# Fitting a minibinder to a Bacillota methyltransferase domain

Aromatic rings favor nonpolar company, whereas charged side chains and exposed backbone groups need polar partners to replace the water they give up. This site on a methyltransferase domain-containing protein from Bacillota presented all of them together, many on loops, to a helical minibinder of 90 residues.

Target sequence: MKKVVYDKHYQNENYFGKPYSGLVDFFSNYEPKCRVLDLGCGQGRDSLVLARMGYQVTGVDISSVGISQMNRTAALENLAVRGIIGDVYTYRIDESYDMVLLDSMFHFYTKDRKKEKELLLRILSELKTDGVLCNFMQKGQEREKYYEKILAESGHQLVTIVEGYTEYLEFADAFHMHIVKKI

Starting binder sequence: MEDKTLEELKAMSQQGKLYYAIEMFRAIRAGEKVSAASARALIQMIMEDLDDDSMKEDADGITDESLKDPAFAKKIRKHISAFIVKFGPK

This is the structural model for those sequences.
């Protein structure tokens, strides 16, 4: 019975809210529409919205239920979305992606800091030249300082396209939005 | 929504914990009466699962009266939101 209740809530695409307004504003105004890798895509909240804007999206998530739901919606709407069941911590990024989206992948709680730092550094290394990294994470002074330190110490040349805050309206929470190009 | 002790919350699946957290968040936002003991237990579980004791003072301050204060209720919802963001699907 718990599984049935859980699956019912997952069937509601908007149960966890809409994408952040800052995310929507950036991607809707960005041209040309390109190939986006959504790492940790879940059931595809961001991936589906981006595909409706004209992006080609590959979503990676460990949840088979989430991936199946996203792929079903994409098929029904004829969207350019491909969901892959995979472990973000081992998924390799090749040069086919113009942008990498990281929404709520980094929290930097004490127990998670080492593995999340290692993941962020690997993603920066694998991101192609002129590739764009889009990071969204809960607002927090200590969290943001740690994130910025990782970027600064990475040795990669990054140009900031956008930095600011946006709101997760469903839960009235502020998110740090940081979008950079690797040069 | 059902009242839960810390022990009951810890025995739940992660999915059950997530939905209980969402229900508590929404009840507090709506101004619905919630058990202060259950809200406190939820914040205690969240502190343990996130390994983050920064919420302890706020958790200790949860009472039926303190939850009526909009500023304090917002702080409690923010703590619940941290759990939802980390463990919820996107």
């Amino acid at each position: 019975m718990k599984k049935v209740v859980y699956d019912k809530h997952y069937q509601n695409e908007n149960y966890f809210g809409k994408p952040y307004s800052g995310l929507v504003d950036f991607f809707s105004n960005y041209e040309p529409k390109c190939r986006v890798l959504d790492l940790g895509c879940g059931q595809g909240r961001d991936s589906l919205v981006l595909a409706r804007m004209g992006y080609q999206v590959t979503g990676v998530d460990i949840s088979s239920v989430g991936i199946s739901q996203m792929n079903r919606t994409a098929a029904l709407e004829n969207l350019a979305v491909r969901g892959i069941i995979g472990d973000v911590y081992t998924y390799r990024i090749d040069e086919s992606y113009d942008m990498v989206l990281l929404d709520s992948m980094f929290h930097f709680y004490t127990k998670d800091r080492k593995k999340e730092k290692e993941l962020l550094l690997r993603i920066l290394s694998e991101l192609k030249t002129d590739g764009v990294l889009c990071n969204f994470m809960q607002k927090g002074q200590e969290r943001e300082k740690y994130y910025e330190k990782i970027l600064a110490e990475s040795g990669h040349q990054l140009v900031t396209i956008v930095e600011g805050y946006t709101e997760y309206l469903e839960f009235a929470d502020a998110f740090h939005m940081h979008i950079v190009k690797k040069i | 929504m059902e009242d839960k002790t810390l022990e009951e919350l810890k025995a739940m699946s992660q999915q059950g914990k997530l939905y209980y957290a969402i229900e508590m968040f929404r009840a507090i936002r709506a101004g619905e009466k919630v058990s202060a003991a259950s809200a406190r237990a939820l914040i205690q579980m969240i502190m343990e699962d996130l390994d983050d004791d920064s919420m302890k003072e706020d958790a200790d301050g949860i009472t039926d009266e303190s939850l009526k204060d909009p500023a304090f209720a917002k702080k409690i919802r923010k703590h619940i939101s941290a759990f939802i963001v980390k463990f919820g699907p996107k």

All structures, and all judgments of whether a swap strengthened, weakened or preserved binding, were computed rather than measured. Each round was compared with the working design, the best variant up to that point.

## Helix 5 and the tail

Round 1 combined A82G and K86A in the binder's helix 5. A82 had grazed the target's Y109 and Q138, while K86 had rested against target H107 and Y109 and formed a salt bridge with D112. Predicted binding was reduced, and the starting design stayed. G82 remained marginal, and A86 kept only H107. Losing the salt bridge was a plausible cause, although glycine can also loosen a helix, and the effects were not separated.

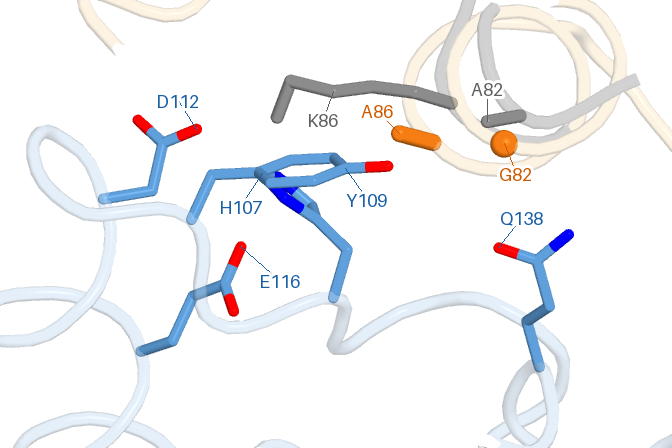
K86A and A82G near target H107, Y109, D112 and Q138, with old side chains gray, new ones orange and target residues blue. Dashes in these pictures mark polar contacts in a single prediction; only those that persist from model to model count as bonds in the text.

Round 2 tried K90R at the binder's tail. The lysine had hydrogen-bonded to the target backbone at G40, Q43, G44 and D103 and lain against D103 and S104. Predicted binding was essentially unchanged, so lysine remained. Arginine added a salt bridge with D103 but lost the G44 bond and approached the target's positive R45, so gains and costs may have canceled.

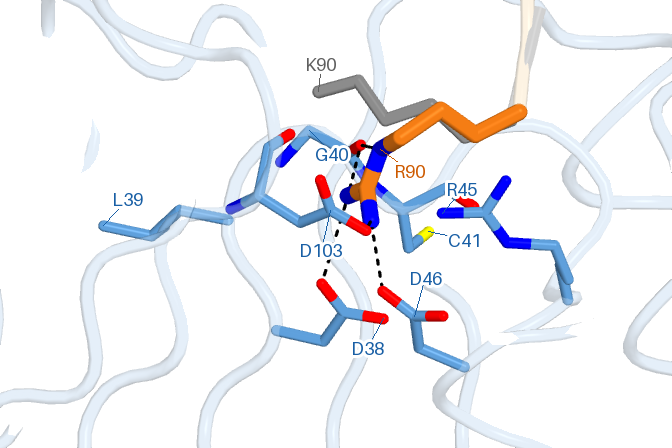
K90R beside target G40, R45 and D103.

Round 3 paired R26G with K90S. Binder R26, in helix 2, had bonded to the backbone of target Y15 and formed a salt bridge with E170, while K90 had held the backbone around target G40 and D103. The predicted effect was strongly negative, and the pair was dropped. The binder could no longer be placed reliably on the target. Removing polar anchors from separate regions at once may explain this, though neither swap could be blamed alone.

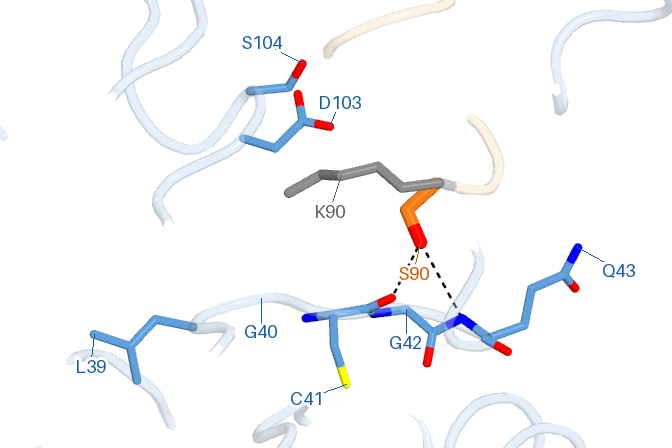
K90S among target G40, Q43, D103 and S104.

Round 4 made A82S, where the binder's alanine had only brushed target Y109 and Q138. The swap was predicted to improve binding and entered the working design. Serine hydrogen-bonded to Q138, and binder K78 settled against target Q138 and D173, although binder R26 lost its bond to the Y15 backbone. The small hydroxyl probably gave the glutamine a partner without crowding it.

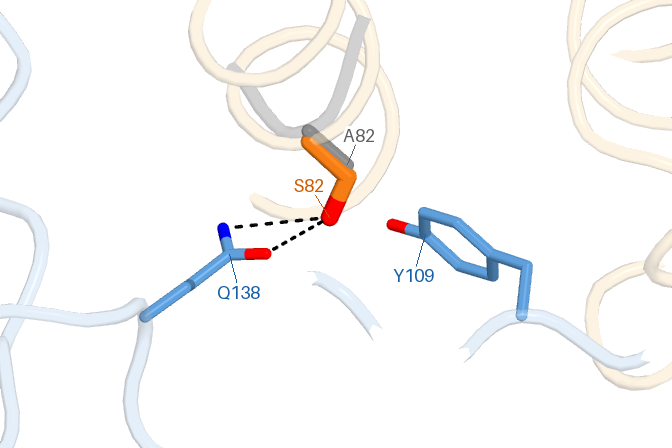
A82S next to target Y109 and Q138.

## Helix 2 and the surrounding contacts

In round 5, Y19F removed the hydroxyl from a binder ring that had leaned on target H9 and Y15. The predicted effect was neutral, and tyrosine stayed. Phenylalanine kept both neighbors and added target Y10, suggesting that the hydroxyl contributed little.

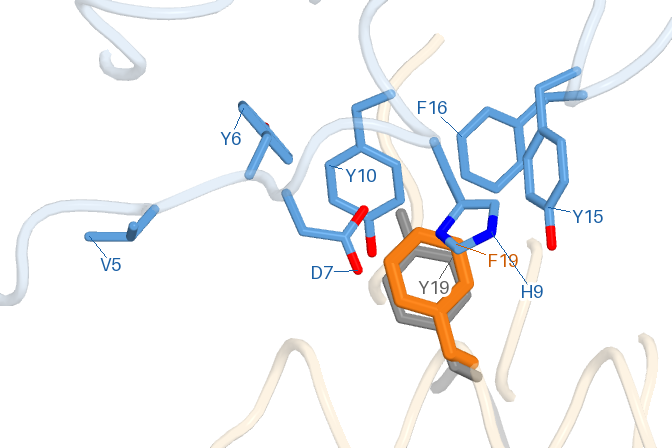
Y19F with target H9, Y10 and Y15.

Round 6 joined Y19F to D49E in helix 3. Binder Y19 had contacted target H9 and Y15, and D49 had bonded through its own backbone to target K111. Predicted binding held level, and neither swap was kept. The new residues reproduced those contacts, as was reasonable for a retained ring and a bond that did not involve the side chain.

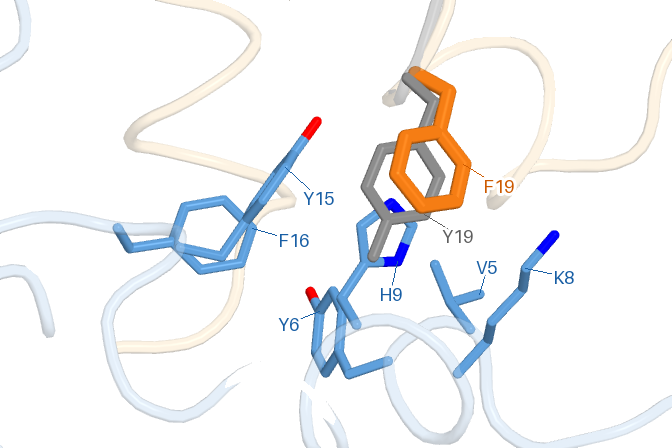
Y19F near target H9, Y15 and F16.

Round 7 introduced I22A, shortening a binder side chain that had sat among the target's Y15, F16 and F171. The variant was superior by the score and became the working design. Alanine still touched Y15 and F171, while binder R26 now lay against Y15 and hydrogen-bonded to both its backbone and its side chain. The branched isoleucine may have hindered this closer fit, in which case the benefit came through a neighbor.

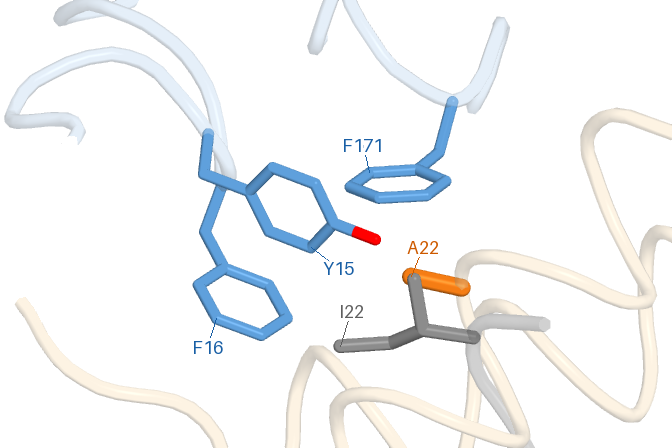
I22A facing target Y15, F16 and F171.

## The loops and the helices beside them

Round 8 revisited K90R in the updated binder, where lysine had bonded to the target backbone at G40, Q43 and D103 and touched S104. Predicted binding was again about the same, and lysine was retained. Arginine exchanged the G40 bond for one to G44 and made no salt bridge this time. Either long, positive side chain seemed able to serve here.

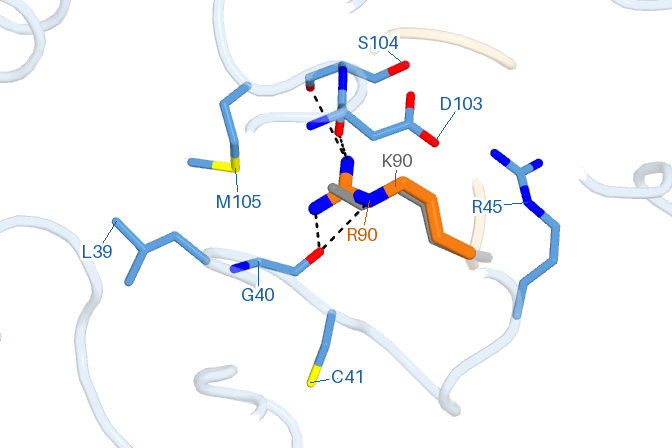
K90R alongside target G40, D103 and S104.

Round 9 brought together L18S in helix 2 and D52V in a binder loop. L18 had rested on target F16, and D52 on target Y109. The predicted effect was positive, and both swaps were carried forward. Each new residue kept its partner, while binder A22 gained contact with F16 and binder K86 with Y109, despite K86 also nearing the target's positive K111. Valine may have suited the aromatic ring better than a carboxylate, or serine may have let helix 2 settle closer; no variant distinguished these explanations.

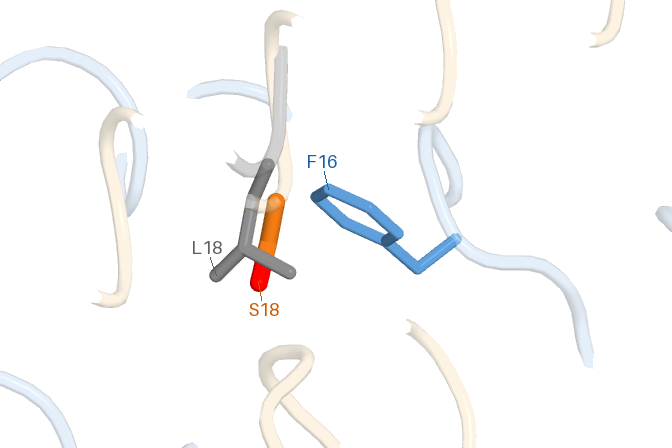
L18S beside target F16.

Round 10 tested S81Y in helix 5, where the binder's serine had touched and hydrogen-bonded to target D173. Predicted binding was sharply reduced, so serine stayed. Tyrosine reached target Q138, Y168, F171, D173 and F175 and bonded to the backbone of A174, but the D173 hydrogen bond disappeared and binder V85 lost Y168. For all its new contacts, the ring probably disrupted a close fit.

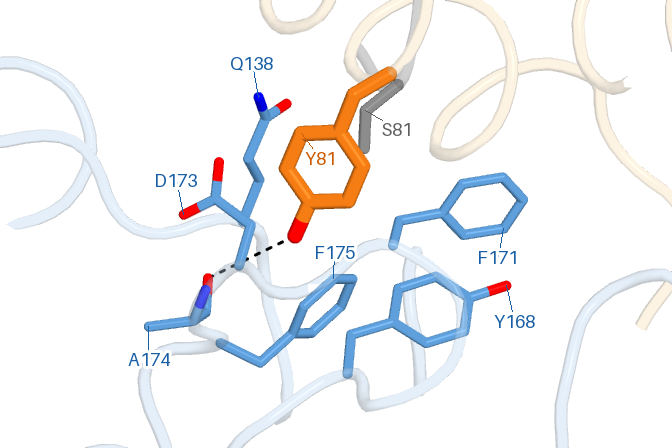
S81Y amid target Q138, Y168, F171, D173 and F175.

Round 11 placed P89I in the binder's tail, where proline had lain against target F16. The predicted effect was negligible, and the swap was not kept. Isoleucine met target Y10 and Q43 instead, binder Q15 bonded to Y10, and binder A22 lost F16. This looked like an even trade.

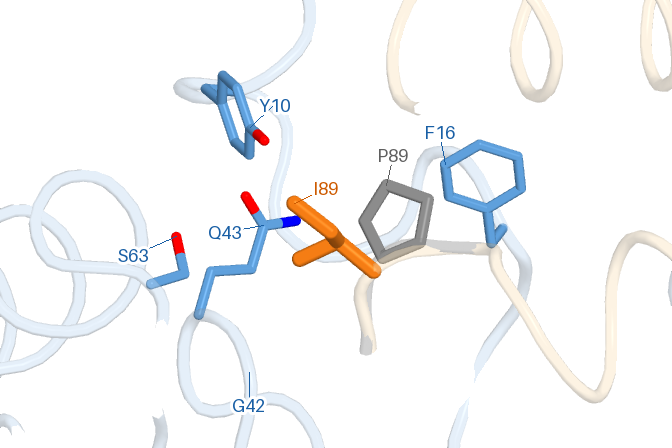
P89I near target Y10, F16 and Q43.

Round 12 examined D49E alone, at the binder position whose backbone had bonded to target K111. Predicted binding was unchanged, leaving aspartate in place. Glutamate made the same bond, so side-chain length apparently mattered little.

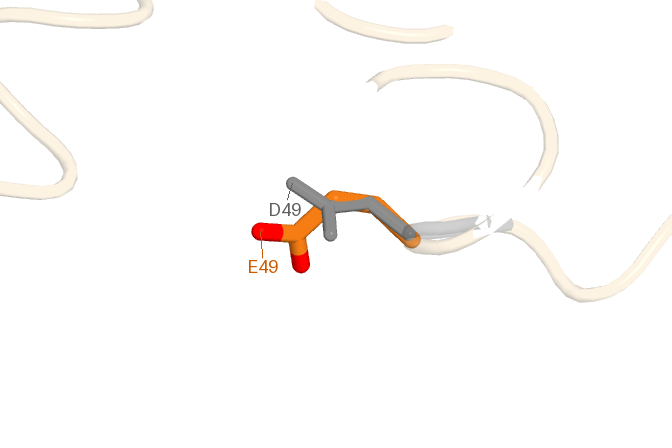
D49E, with no target residue close enough to be drawn.

## The binding faces of helices 2 and 5

With Y19W, round 13 enlarged the binder ring that had contacted target H9 and Y15. The variant was comparable by the score and was set aside. Tryptophan only skimmed target Y6, Y15 and F16, but binder E23 gained a hydrogen bond to Y15, perhaps offsetting the looser packing.

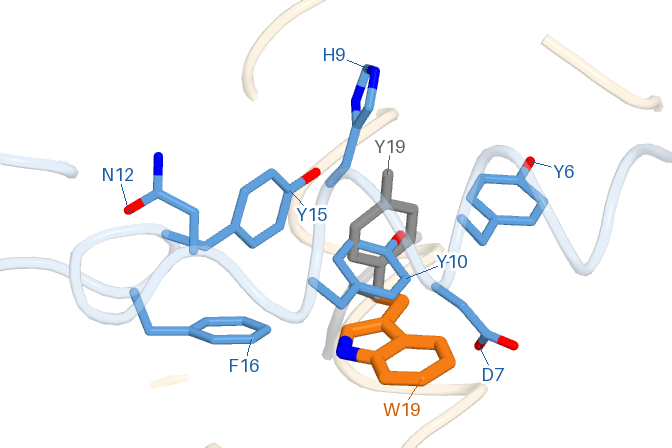
Y19W among target Y6, H9, Y15 and F16.

Round 14 made R26K. The binder's arginine had rested on and hydrogen-bonded to target Y15 and formed a salt bridge with E170. Predicted binding hardly moved, and arginine remained. Lysine lost the bond to the Y15 side chain but preserved the backbone bond and salt bridge and touched target F171. A positive charge with sufficient reach seemed to be the shared feature.

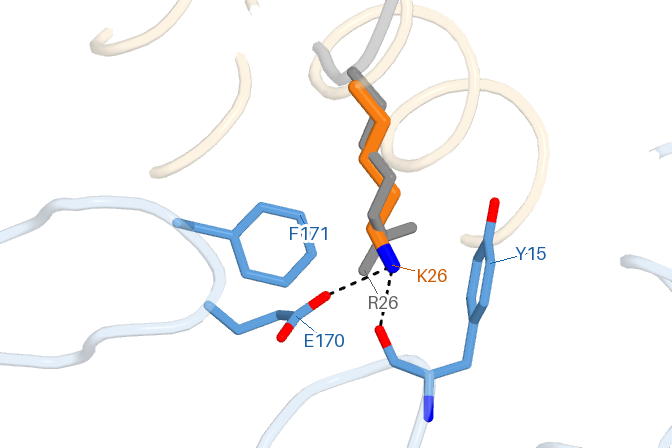
R26K with target Y15, E170 and F171.

Round 15 combined S82Q and K86G. Binder S82 had bonded to target Q138, while K86 had lain along target H107 and Y109 and paired with D112. The swaps were predicted to impair binding severely and were discarded. No dependable bound structure emerged, so new contacts could not explain the result. Losing K86 was a suspect, as in round 1, but a bulkier residue at 82 or a more flexible helix could also have contributed.

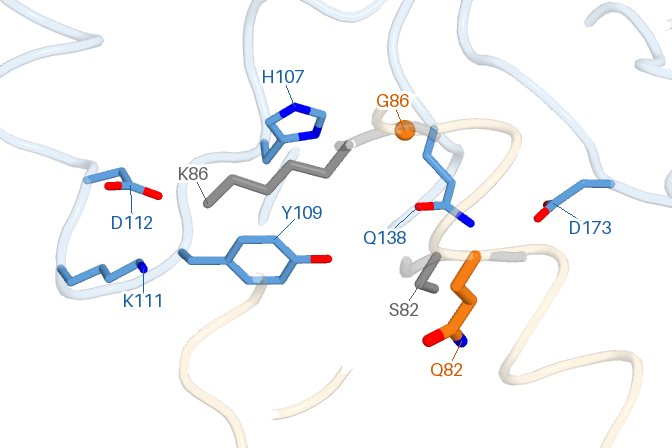
K86G and S82Q near target H107, Y109, D112 and Q138.

## The whole interface

The best design was the one from round 9, carrying L18S, I22A, D52V and A82S. Its predicted binding was greatly improved over the start, and its interface was modelled with confidence.

Final binder sequence: MEDKTLEELKAMSQQGKSYYAAEMFRAIRAGEKVSAASARALIQMIMEDLDVDSMKEDADGITDESLKDPAFAKKIRKHISSFIVKFGPK

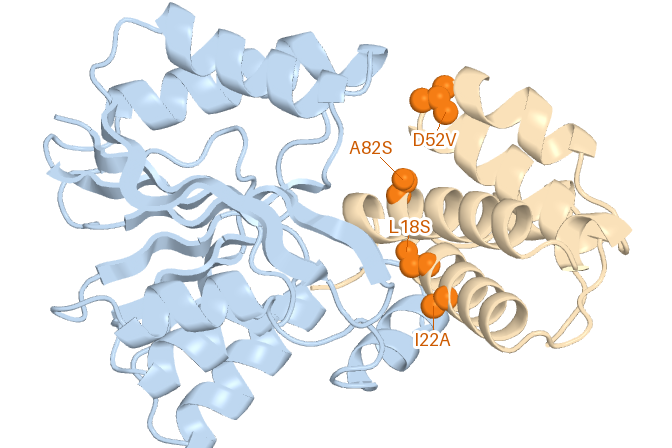
The final complex, with the target pale blue, the binder pale orange and side chains that differ from the start as orange spheres.

The predictions favored small binder residues at close approaches: alanine at 22 against the target's Y15, F16 and F171, and serines at 81 and 82 to hydrogen-bond with target D173 and Q138. Serine at 18 and valine at 52 were favored as a pair. Long, positive side chains suited binder positions 26, 86 and 90, facing target E170, D112 and the backbone around G40 and D103, respectively; lysine and arginine both served at 26 and 90. Binder F25, L50, I84 and V85 covered target rings, and K78 paired with D173, although none of these was varied.

Binder positions 19, 49 and 89 tolerated the replacements tried, without predicted gain. The changes to avoid, according to the predictions, were a bulky ring at 81 and combinations that stripped away the positive anchors while putting glycine into a helix.